The starting design is a helical minibinder of 90 residues that lays its second helix across a largely helical, arginine-rich face of holo-[acyl-carrier-protein] synthase from Gammaproteobacteria. All structures and outcomes here are computed predictions, untested by experiment.

The target's sequence: MIVGLGNDLIRVSRIERVLARHGQRFIDRLLTDEERATLPAGARRANRMAKSFAAKEALVKALGCGFRDIDHRDCGVGRSEIGAPSLRFSPAVQALLRQRGISRTHLALTDDGDWVLATVILERD

The starting binder: MKKLKKEFKNPEDRKLAKDLLNRLYVIGLLATSDGILTEEEMEKVLEKIFNRLVEDYGGSAKKAFEEDFKDVSDEEDPLEIIKNVLKEIN

In silico complex, binder last:
Amino acid sequence: MIVGLGNDLIRVSRIERVLARHGQRFIDRLLTDEERATLPAGARRANRMAKSFAAKEALVKALGCGFRDIDHRDCGVGRSEIGAPSLRFSPAVQALLRQRGISRTHLALTDDGDWVLATVILERD
Amino acid sequence: MKKLKKEFKNPEDRKLAKDLLNRLYVIGLLATSDGILTEEEMEKVLEKIFNRLVEDYGGSAKKAFEEDFKDVSDEEDPLEIIKNVLKEIN
């Protein structure tokens, strides 16, 4: 049973500007250690960070009212066994999702030109 | 983060306050790069939100979080929280 749905849309150029202005400070506040370890150099960096940001905001929206205080570093974007984008969670967030009875999370990412869209679905058994 | 330990002695409340402020900080960095506010204004906004959590809720971050979202419609986002507090400062 679907119990949450969220999306977020962001321009890669917006992420480029915040990287230019704030640099490593922004990276350190947004990305998990795992995400930082796989962050590409150069031109692809902003796109990867835009996808991470959008996914985390979509997750927060999917969780809904009364639970919107997840730190951006408490979840990360990784890949499933089949190579699809997936959310990874800190132990604290895993416990919180379990407490809410959320058994599955789904992440879809797409980009077109400067735009990135993330969609998150939360399921309860 | 020394002020968080001083004002929020309960570790659970401290984590909730930290998580909210960190999330707002990321949104604030985007807002400064968009020209919505200066970096100095962002720091003042975050300080005011921190002080409100302490003063209004006796250091109970959970209660403050619930009250903030109770008064916010399902459509309000973190950027609007920042903008509203900025109006109070200005």
């Amino acid at each position: 049973m679907i119990v949450g749905l969220g999306n977020d849309l962001i321009r890669v150029s917006r992420i480029e500007r915040v990287l230019a202005r704030h640099g490593q400070r922004f990276i350190d506040r947004l990305l998990t250690d795992e995400e930082r370890a796989t962050l590409p150099a150069g031109a692809r960096r902003a796109n990867r960070m835009a996808k991470s940001f959008a996914a985390k905001e979509a997750l927060v929206k999917a969780l809904g009212c009364g639970f919107r205080d997840i730190d951006h570093r408490d979840c990360g974007v990784g890949r499933s066994e089949i190579g699809a984008p997936s959310l990874r969670f800190s132990p604290a967030v895993q416990a919180l999702l379990r407490q809410r009875g959320i058994s599955r999370t789904h992440l879809a990412l797409t980009d077109d030109g400067d735009w990135v869209l993330a969609t998150v679905i939360l399921e309860r058994d | 983060m020394k002020k968080l330990k001083k004002e929020f002695k309960n570790p659970e409340d401290r984590k909730l306050a930290k998580d909210l402020l960190n999330r707002l900080y990321v949104i604030g960095l985007l807002a400064t790069s968009d020209g919505i506010l200066t970096e100095e204004e962002m720091e003042k906004v975050l300080e005011k939100i921190f002080n409100r959590l302490v003063e209004d809720y006796g250091g109970s971050a959970k209660k403050a979080f619930e009250e903030d979202f109770k008064d916010v419609s399902d459509e309000e986002d973190p950027l609007e929280i920042i903008k509203n507090v900025l109006k109070e400062i200005n």

Along that helix, the binder's V26, I27 and L30 gather around the target's F53, while L29 rests on target H22 and F26. Polar contacts flank this core: binder N22 hydrogen-bonds to target R29 and D71, and binder R23 and D34 form salt bridges, the first with target E57 and the second with target R14 and R17. From the fourth helix, binder F65 reaches a target loop at G66 and F67.

Each step applies mutations to the reference, meaning the best design so far. Mutations always belong to the binder.

What happens with L16K, N22D and F65V together? L16 has no steady contact, N22 hydrogen-bonds to target R29 and D71, and F65 lies against target G66 and F67. The modelled interface deteriorates sharply, and the binder can no longer be placed reliably. An aspartate beside target D71 may be repelled, and valine offers less surface than phenylalanine, but the effects cannot be separated.

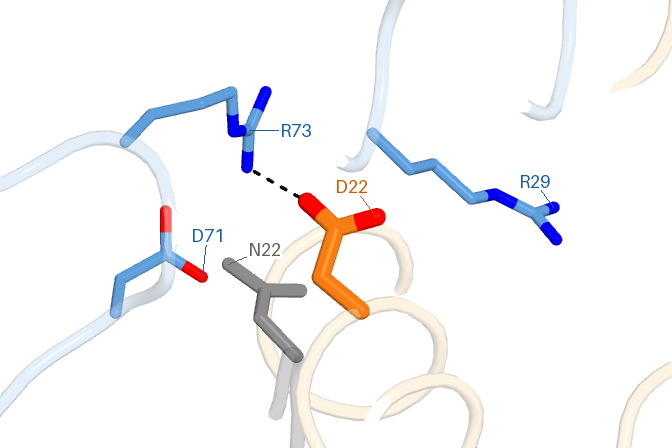
N22D beside target R29, D71 and R73, with the old side chain gray, the new one orange and target residues blue. Each close-up shows one of several predicted models, with close polar atoms joined by dashes; the text goes by what most predictions agree on, which may be fewer bonds.

How does Y25L fare, given that the tyrosine hydrogen-bonds to target R25 and leans on target R29? It is computed to be highly unfavorable, leaving the binding position uncertain. Leucine has neither a hydroxyl nor a flat ring, and both plausibly suit these arginines.

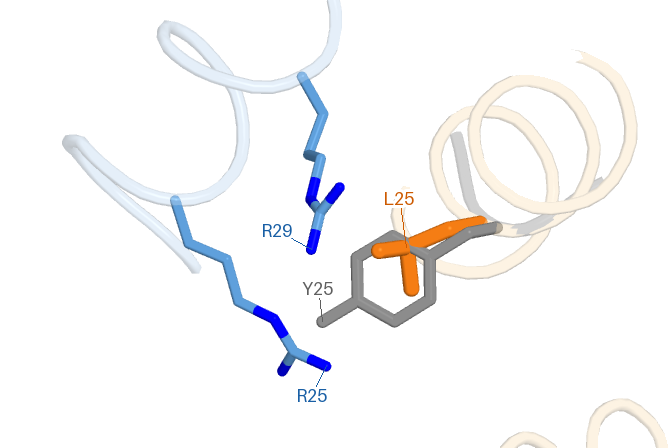
Y25L next to target R25 and R29.

What about S33T, D71E and D74T? S33 sits against target R17 and V18. In a binder loop, D71 has no steady partner and D74 only grazes target C65. The modelled interaction gets stronger, and all three mutations enter the reference. T33 keeps the serine's contacts, reaches target R21 and hydrogen-bonds to target H22. Neither E71 nor T74 makes steady contact, so threonine is the likeliest contributor, though this step does not isolate it.

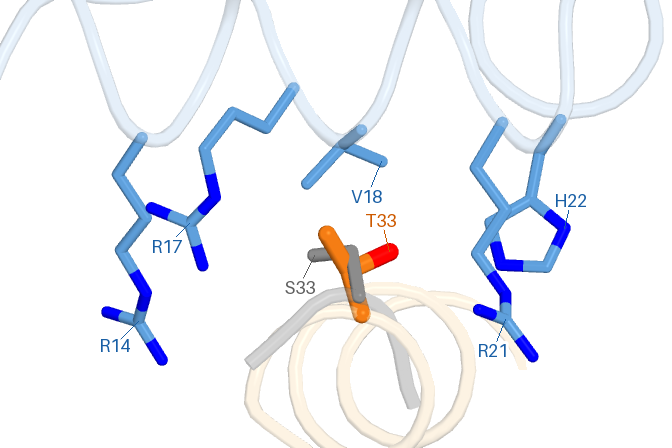
S33T among target R17, V18, R21 and H22.

What follows from V26L, L29M and D34N? V26 nestles among target R29, F53 and H72, L29 meets target H22 and F26, and D34 pairs with target R14. The combination is expected to hurt badly, and no dependable pose emerges. Each swap looks mild, but together they may crowd the core while removing a salt bridge.

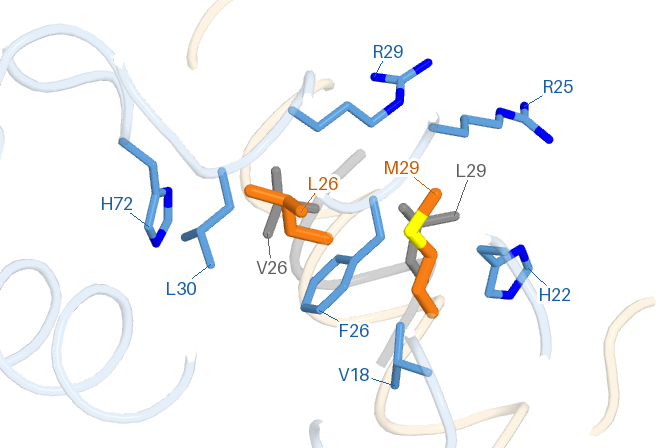
V26L and L29M near target H22, F26, R29 and H72.

What does the reversal T33S do alone? The threonine touches target R17, V18 and R21 and hydrogen-bonds to target H22. The modelled interaction gets weaker, so T33 stays. Serine retains only the contacts with R17 and V18. Since both residues have a hydroxyl, threonine's methyl group probably adds packing and helps orient that hydroxyl.

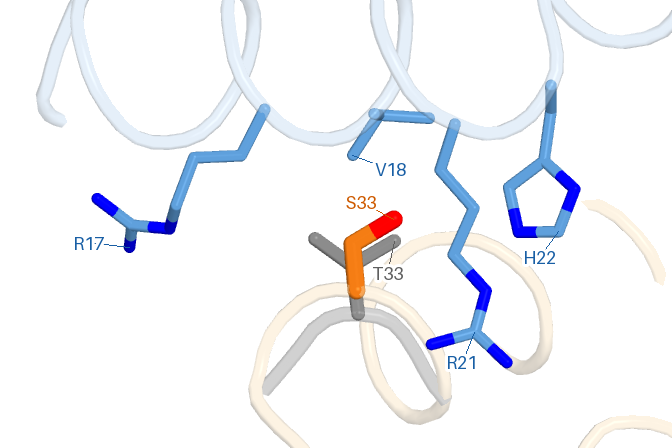
T33S with target R17, V18, R21 and H22.

How does the third helix respond to E39L? The glutamate forms salt bridges with target R21 and R25 and rests against target H22. This mutation is computed to be unfavorable. Leucine merely brushes H22 and R25, and binder T33 loses its hydrogen bond. New contacts elsewhere, including binder L29 with target R25, apparently cannot replace an acid facing arginines.

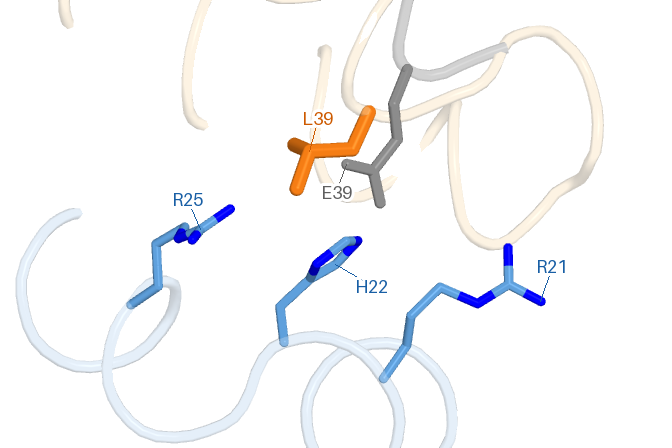
E39L facing target R21, H22 and R25.

Where do I27Y, T33I and D34Q lead? I27 touches target F53, T33 lies by target R17, V18 and R21 while bonding to H22, and D34 pairs with target R14. The modelled interaction gets much weaker, with no trustworthy placement of the binder. Losing both the hydroxyl at 33 and the charge at 34 could be responsible, although position 27 changes too.

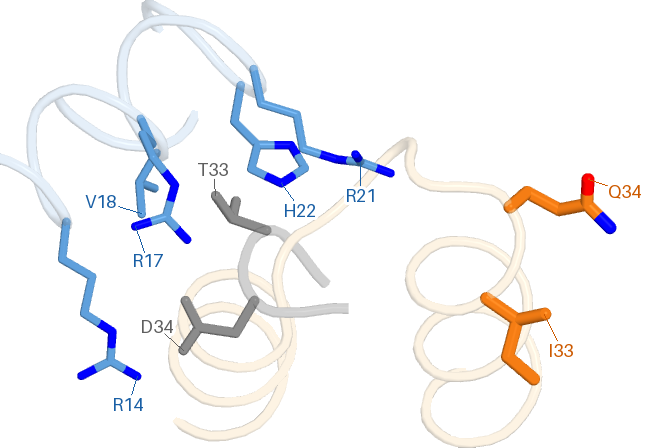
T33I and D34Q laid onto the reference pose, near target R14, R17, V18, R21 and H22.

What is the effect of R23Q? The arginine forms salt bridges with target E57 and D69 and runs along target V60 and H72. The mutation is expected to hurt greatly, and the prediction settles on no clear arrangement. Glutamine is shorter and neutral, which suggests that this acidic site needs arginine's reach, its charge or both.

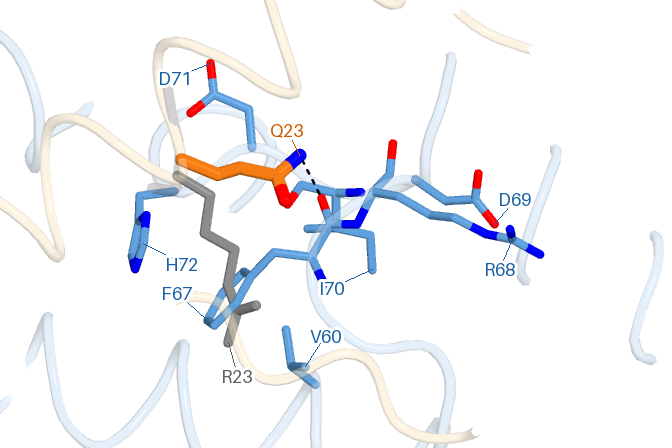
R23Q near target V60, D69 and H72.

What does I27Y do by itself, replacing an isoleucine that rests on target F53? The modelled interface is essentially unchanged in quality, and the reference keeps I27. Tyrosine maintains the F53 contact and adds a hydrogen bond to target E57, so an extra bond need not bring a gain. The earlier loss with T33I and D34Q therefore seems to depend on at least one of those two.

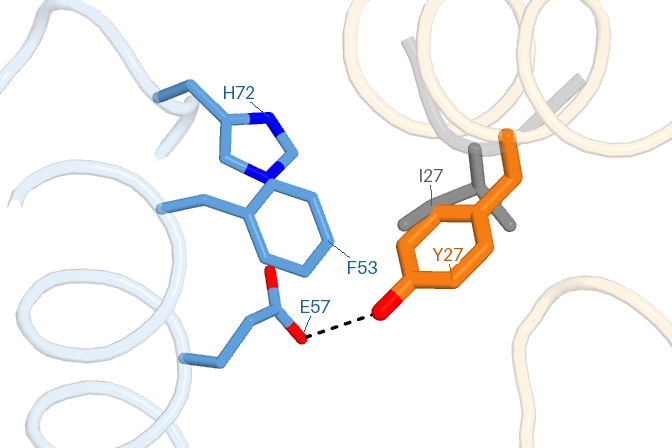
I27Y beside target F53, E57 and H72.

How do N22I, I27L and D34N work out? N22 hydrogen-bonds to target R29 and D71, I27 meets target F53, and D34 pairs with target R14. Together they are computed to be strongly unfavorable, and the binder's position becomes doubtful. Isoleucine's side chain cannot hydrogen-bond and asparagine cannot form a salt bridge, so the helix may lose anchors at both ends.

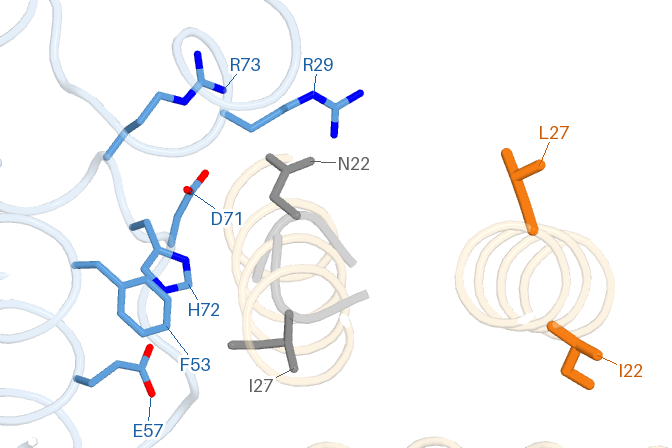
N22I and I27L laid onto the reference pose, with target R29, F53, E57 and D71.

What comes of R23K, Y25G and L29F? R23 bridges target E57 and D69, Y25 engages target R25 and R29, and L29 lies on target H22 and F26. The modelled interface deteriorates severely, leaving no reliable contacts to inspect. Glycine removes a side chain and tends to loosen helices, while lysine and phenylalanine alter the fit, so any of them could contribute.

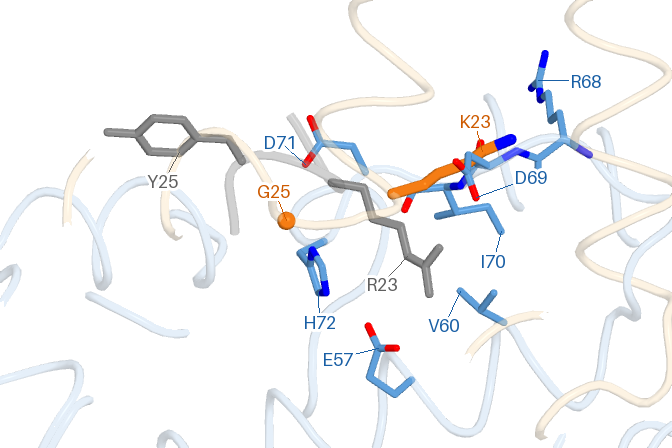
R23K and Y25G laid onto the reference pose, with target E57, V60, D69 and H72.

What about L20K, where a leucine in the first helix just skims target D69? The modelled interface improves, and K20 joins the reference. The lysine lies against D69 and forms a salt bridge with it, while binder D19 gains one with target R68. A barely used hydrophobic position has probably become a useful charge partner.

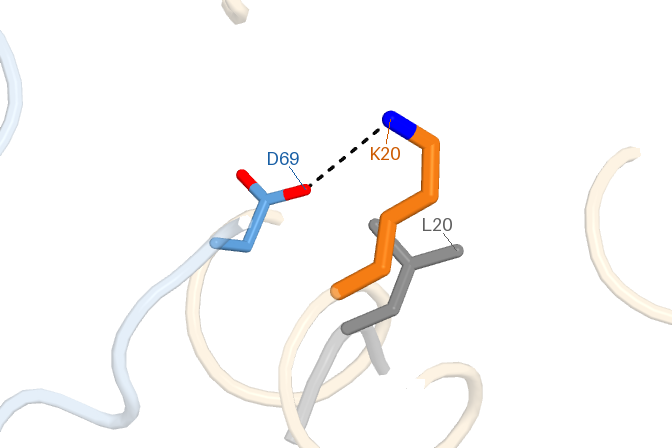
L20K next to target D69.

How does the design take R23K, L30Y and T74M? R23 pairs with target E57 and D69, binder L30 sits among target R14, V18, F26 and F53, and T74 grazes target C65. The modelled interaction gets far weaker, and no convincing pose remains. Tyrosine may be too large for the leucine's pocket. R23K is again part of a heavy loss, but its own share is unknown.

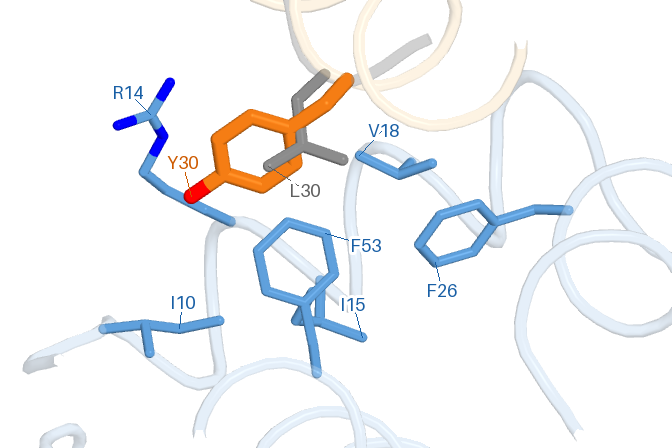
L30Y among target I10, R14, V18, F26 and F53.

What does E66D change, in a loop position with no steady target contact? It is computed to be favorable and is carried into the reference. D66 makes no steady contact either. Binder D19 trades target R68 for R29 and R73, and binder L21 meets target F67, while binder K15 and L16 lose their contacts with target D74 and R68. The effect seems indirect, and the contacts do not show how it arises.

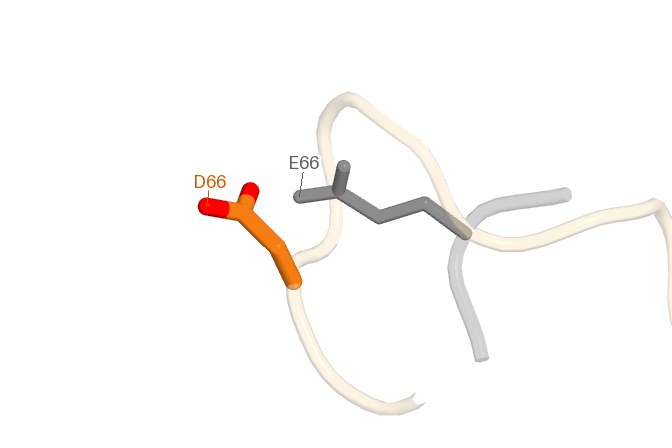
E66D, with the old binder laid onto the new pose and no target residue near enough to draw.

How does L24M compare, when the leucine rests on target F67? The modelled interaction stays about as strong, so L24 remains. Methionine touches the same ring, though a backbone hydrogen bond between binder T74 and target G66 disappears. Either hydrophobic side chain seems able to cover F67.

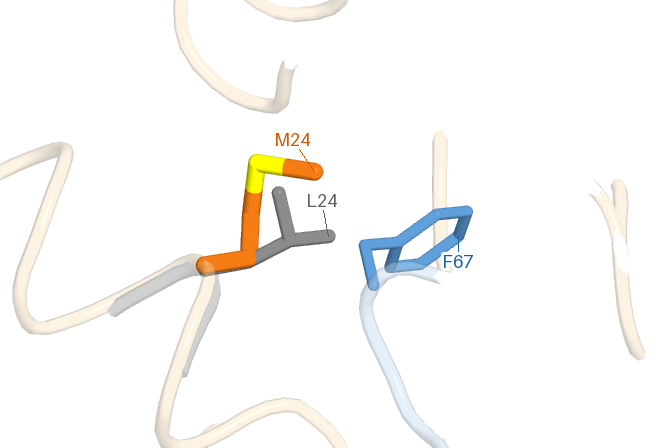
L24M against target F67.

What results from Y25Q, T33H and S73N? Y25 leans on target R29, T33 fits against target R17, V18, R21 and H22, and S73 hydrogen-bonds to target D69. The set is expected to hurt severely, with the binder's placement left unresolved. Histidine may overfill the threonine's site, and losing the ring at 25 echoes Y25L, but neither cause is isolated.

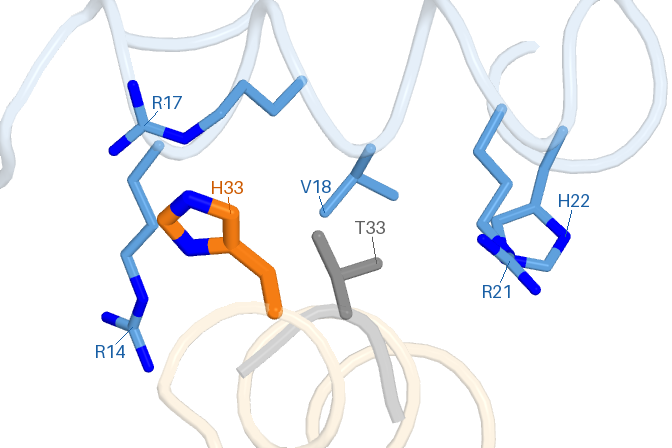
T33H among target R14, R17, V18, R21 and H22.

What happens when K70D reverses a loop charge that lies along target R68 and pairs with target D69? The modelled interface deteriorates. D70 has no steady contact and the pose shifts: binder D19 returns from target R29 and R73 to R68, and binder L21 leaves target F67. The lysine probably helps hold the binder against this target loop.

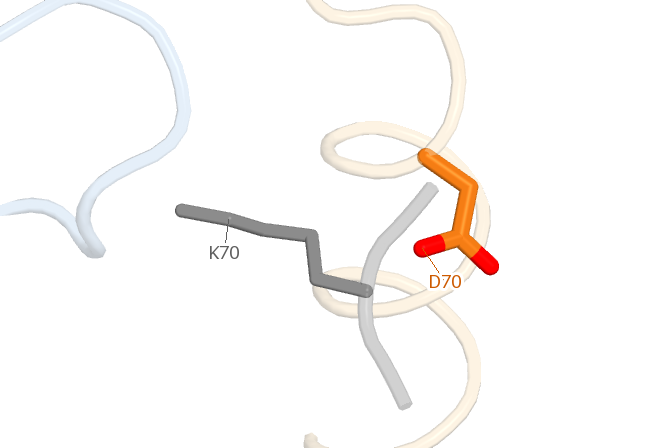
K70D, with the old binder laid onto the new pose and no target residue within drawing range.

And what of N10D, R52K and K70G? Binder N10 and R52 have no steady partners, whereas K70 engages target R68 and D69. These mutations are computed to be unfavorable. None of the new residues makes steady contact, and the pose shifts, with the same losses at binder D19 and L21. Because glycine is uncharged, the missing lysine explains both steps more simply than repulsion does, though the other two mutations may contribute.

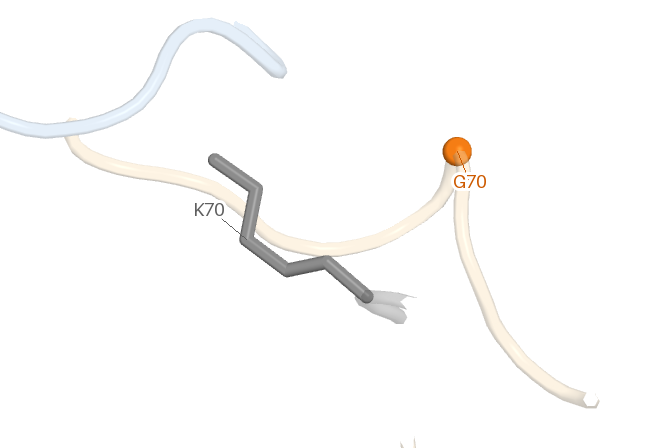
K70G, with the old binder laid onto the new pose and no target residue close enough to show.

What does I27K do in place of the isoleucine on target F53? The modelled interaction gets much weaker. Lysine gains a salt bridge with target E57 but gives up F53, and other contacts vanish, including the bond from binder T33 to target H22. Isoleucine and tyrosine both cover F53 and fare alike, so that packing appears to matter more than an added charge pair.

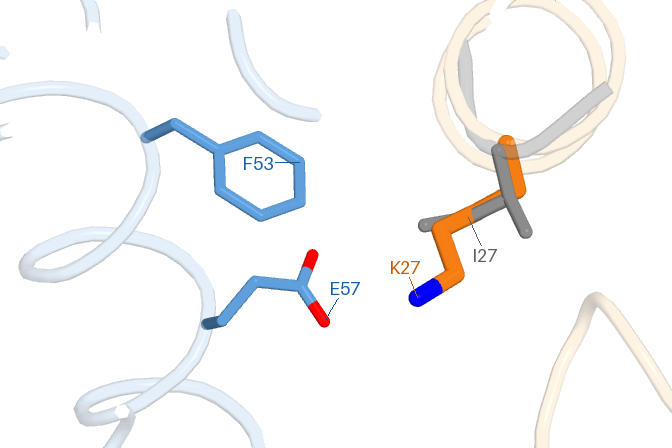
I27K beside target F53 and E57.

The best design overall is the reference reached with E66D, which also carries L20K, S33T, D71E and D74T. Its modelled interface is far better than the starting one and is predicted with confidence.

Its sequence: MKKLKKEFKNPEDRKLAKDKLNRLYVIGLLATTDGILTEEEMEKVLEKIFNRLVEDYGGSAKKAFDEDFKEVSTEEDPLEIIKNVLKEIN

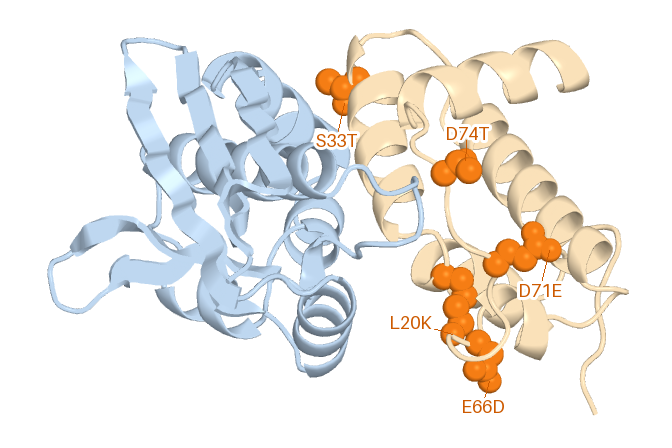
The final complex, with the target pale blue, the binder pale orange and the side chains that differ from the start as orange spheres.

Against this target, the predictions favor a helix with a hydrophobic center and polar anchors. Binder V26, I27, L29 and L30 cover the patch around target F26 and F53. Position 27 needs a side chain that stays on F53, as isoleucine and tyrosine do, and position 24 accepts leucine or methionine against target F67. Around this core, single mutations support arginine at 23 for target E57, tyrosine at 25 for target R29, threonine at 33 for target R21 and H22, and glutamate at 39 for target R25. Lysines at 20 and 70, on the side facing target D69, are also favored, as is aspartate at 66 for less evident reasons.

Keeping binder N22 and D34 and avoiding larger residues at 26, 29, 30 and 33 looks prudent, though that evidence comes only from combined mutations. The predictions most clearly disfavor removing the charges at 23, 39 and 70, trading the ring at 25 for leucine, and giving up packing on target F53 in exchange for a salt bridge.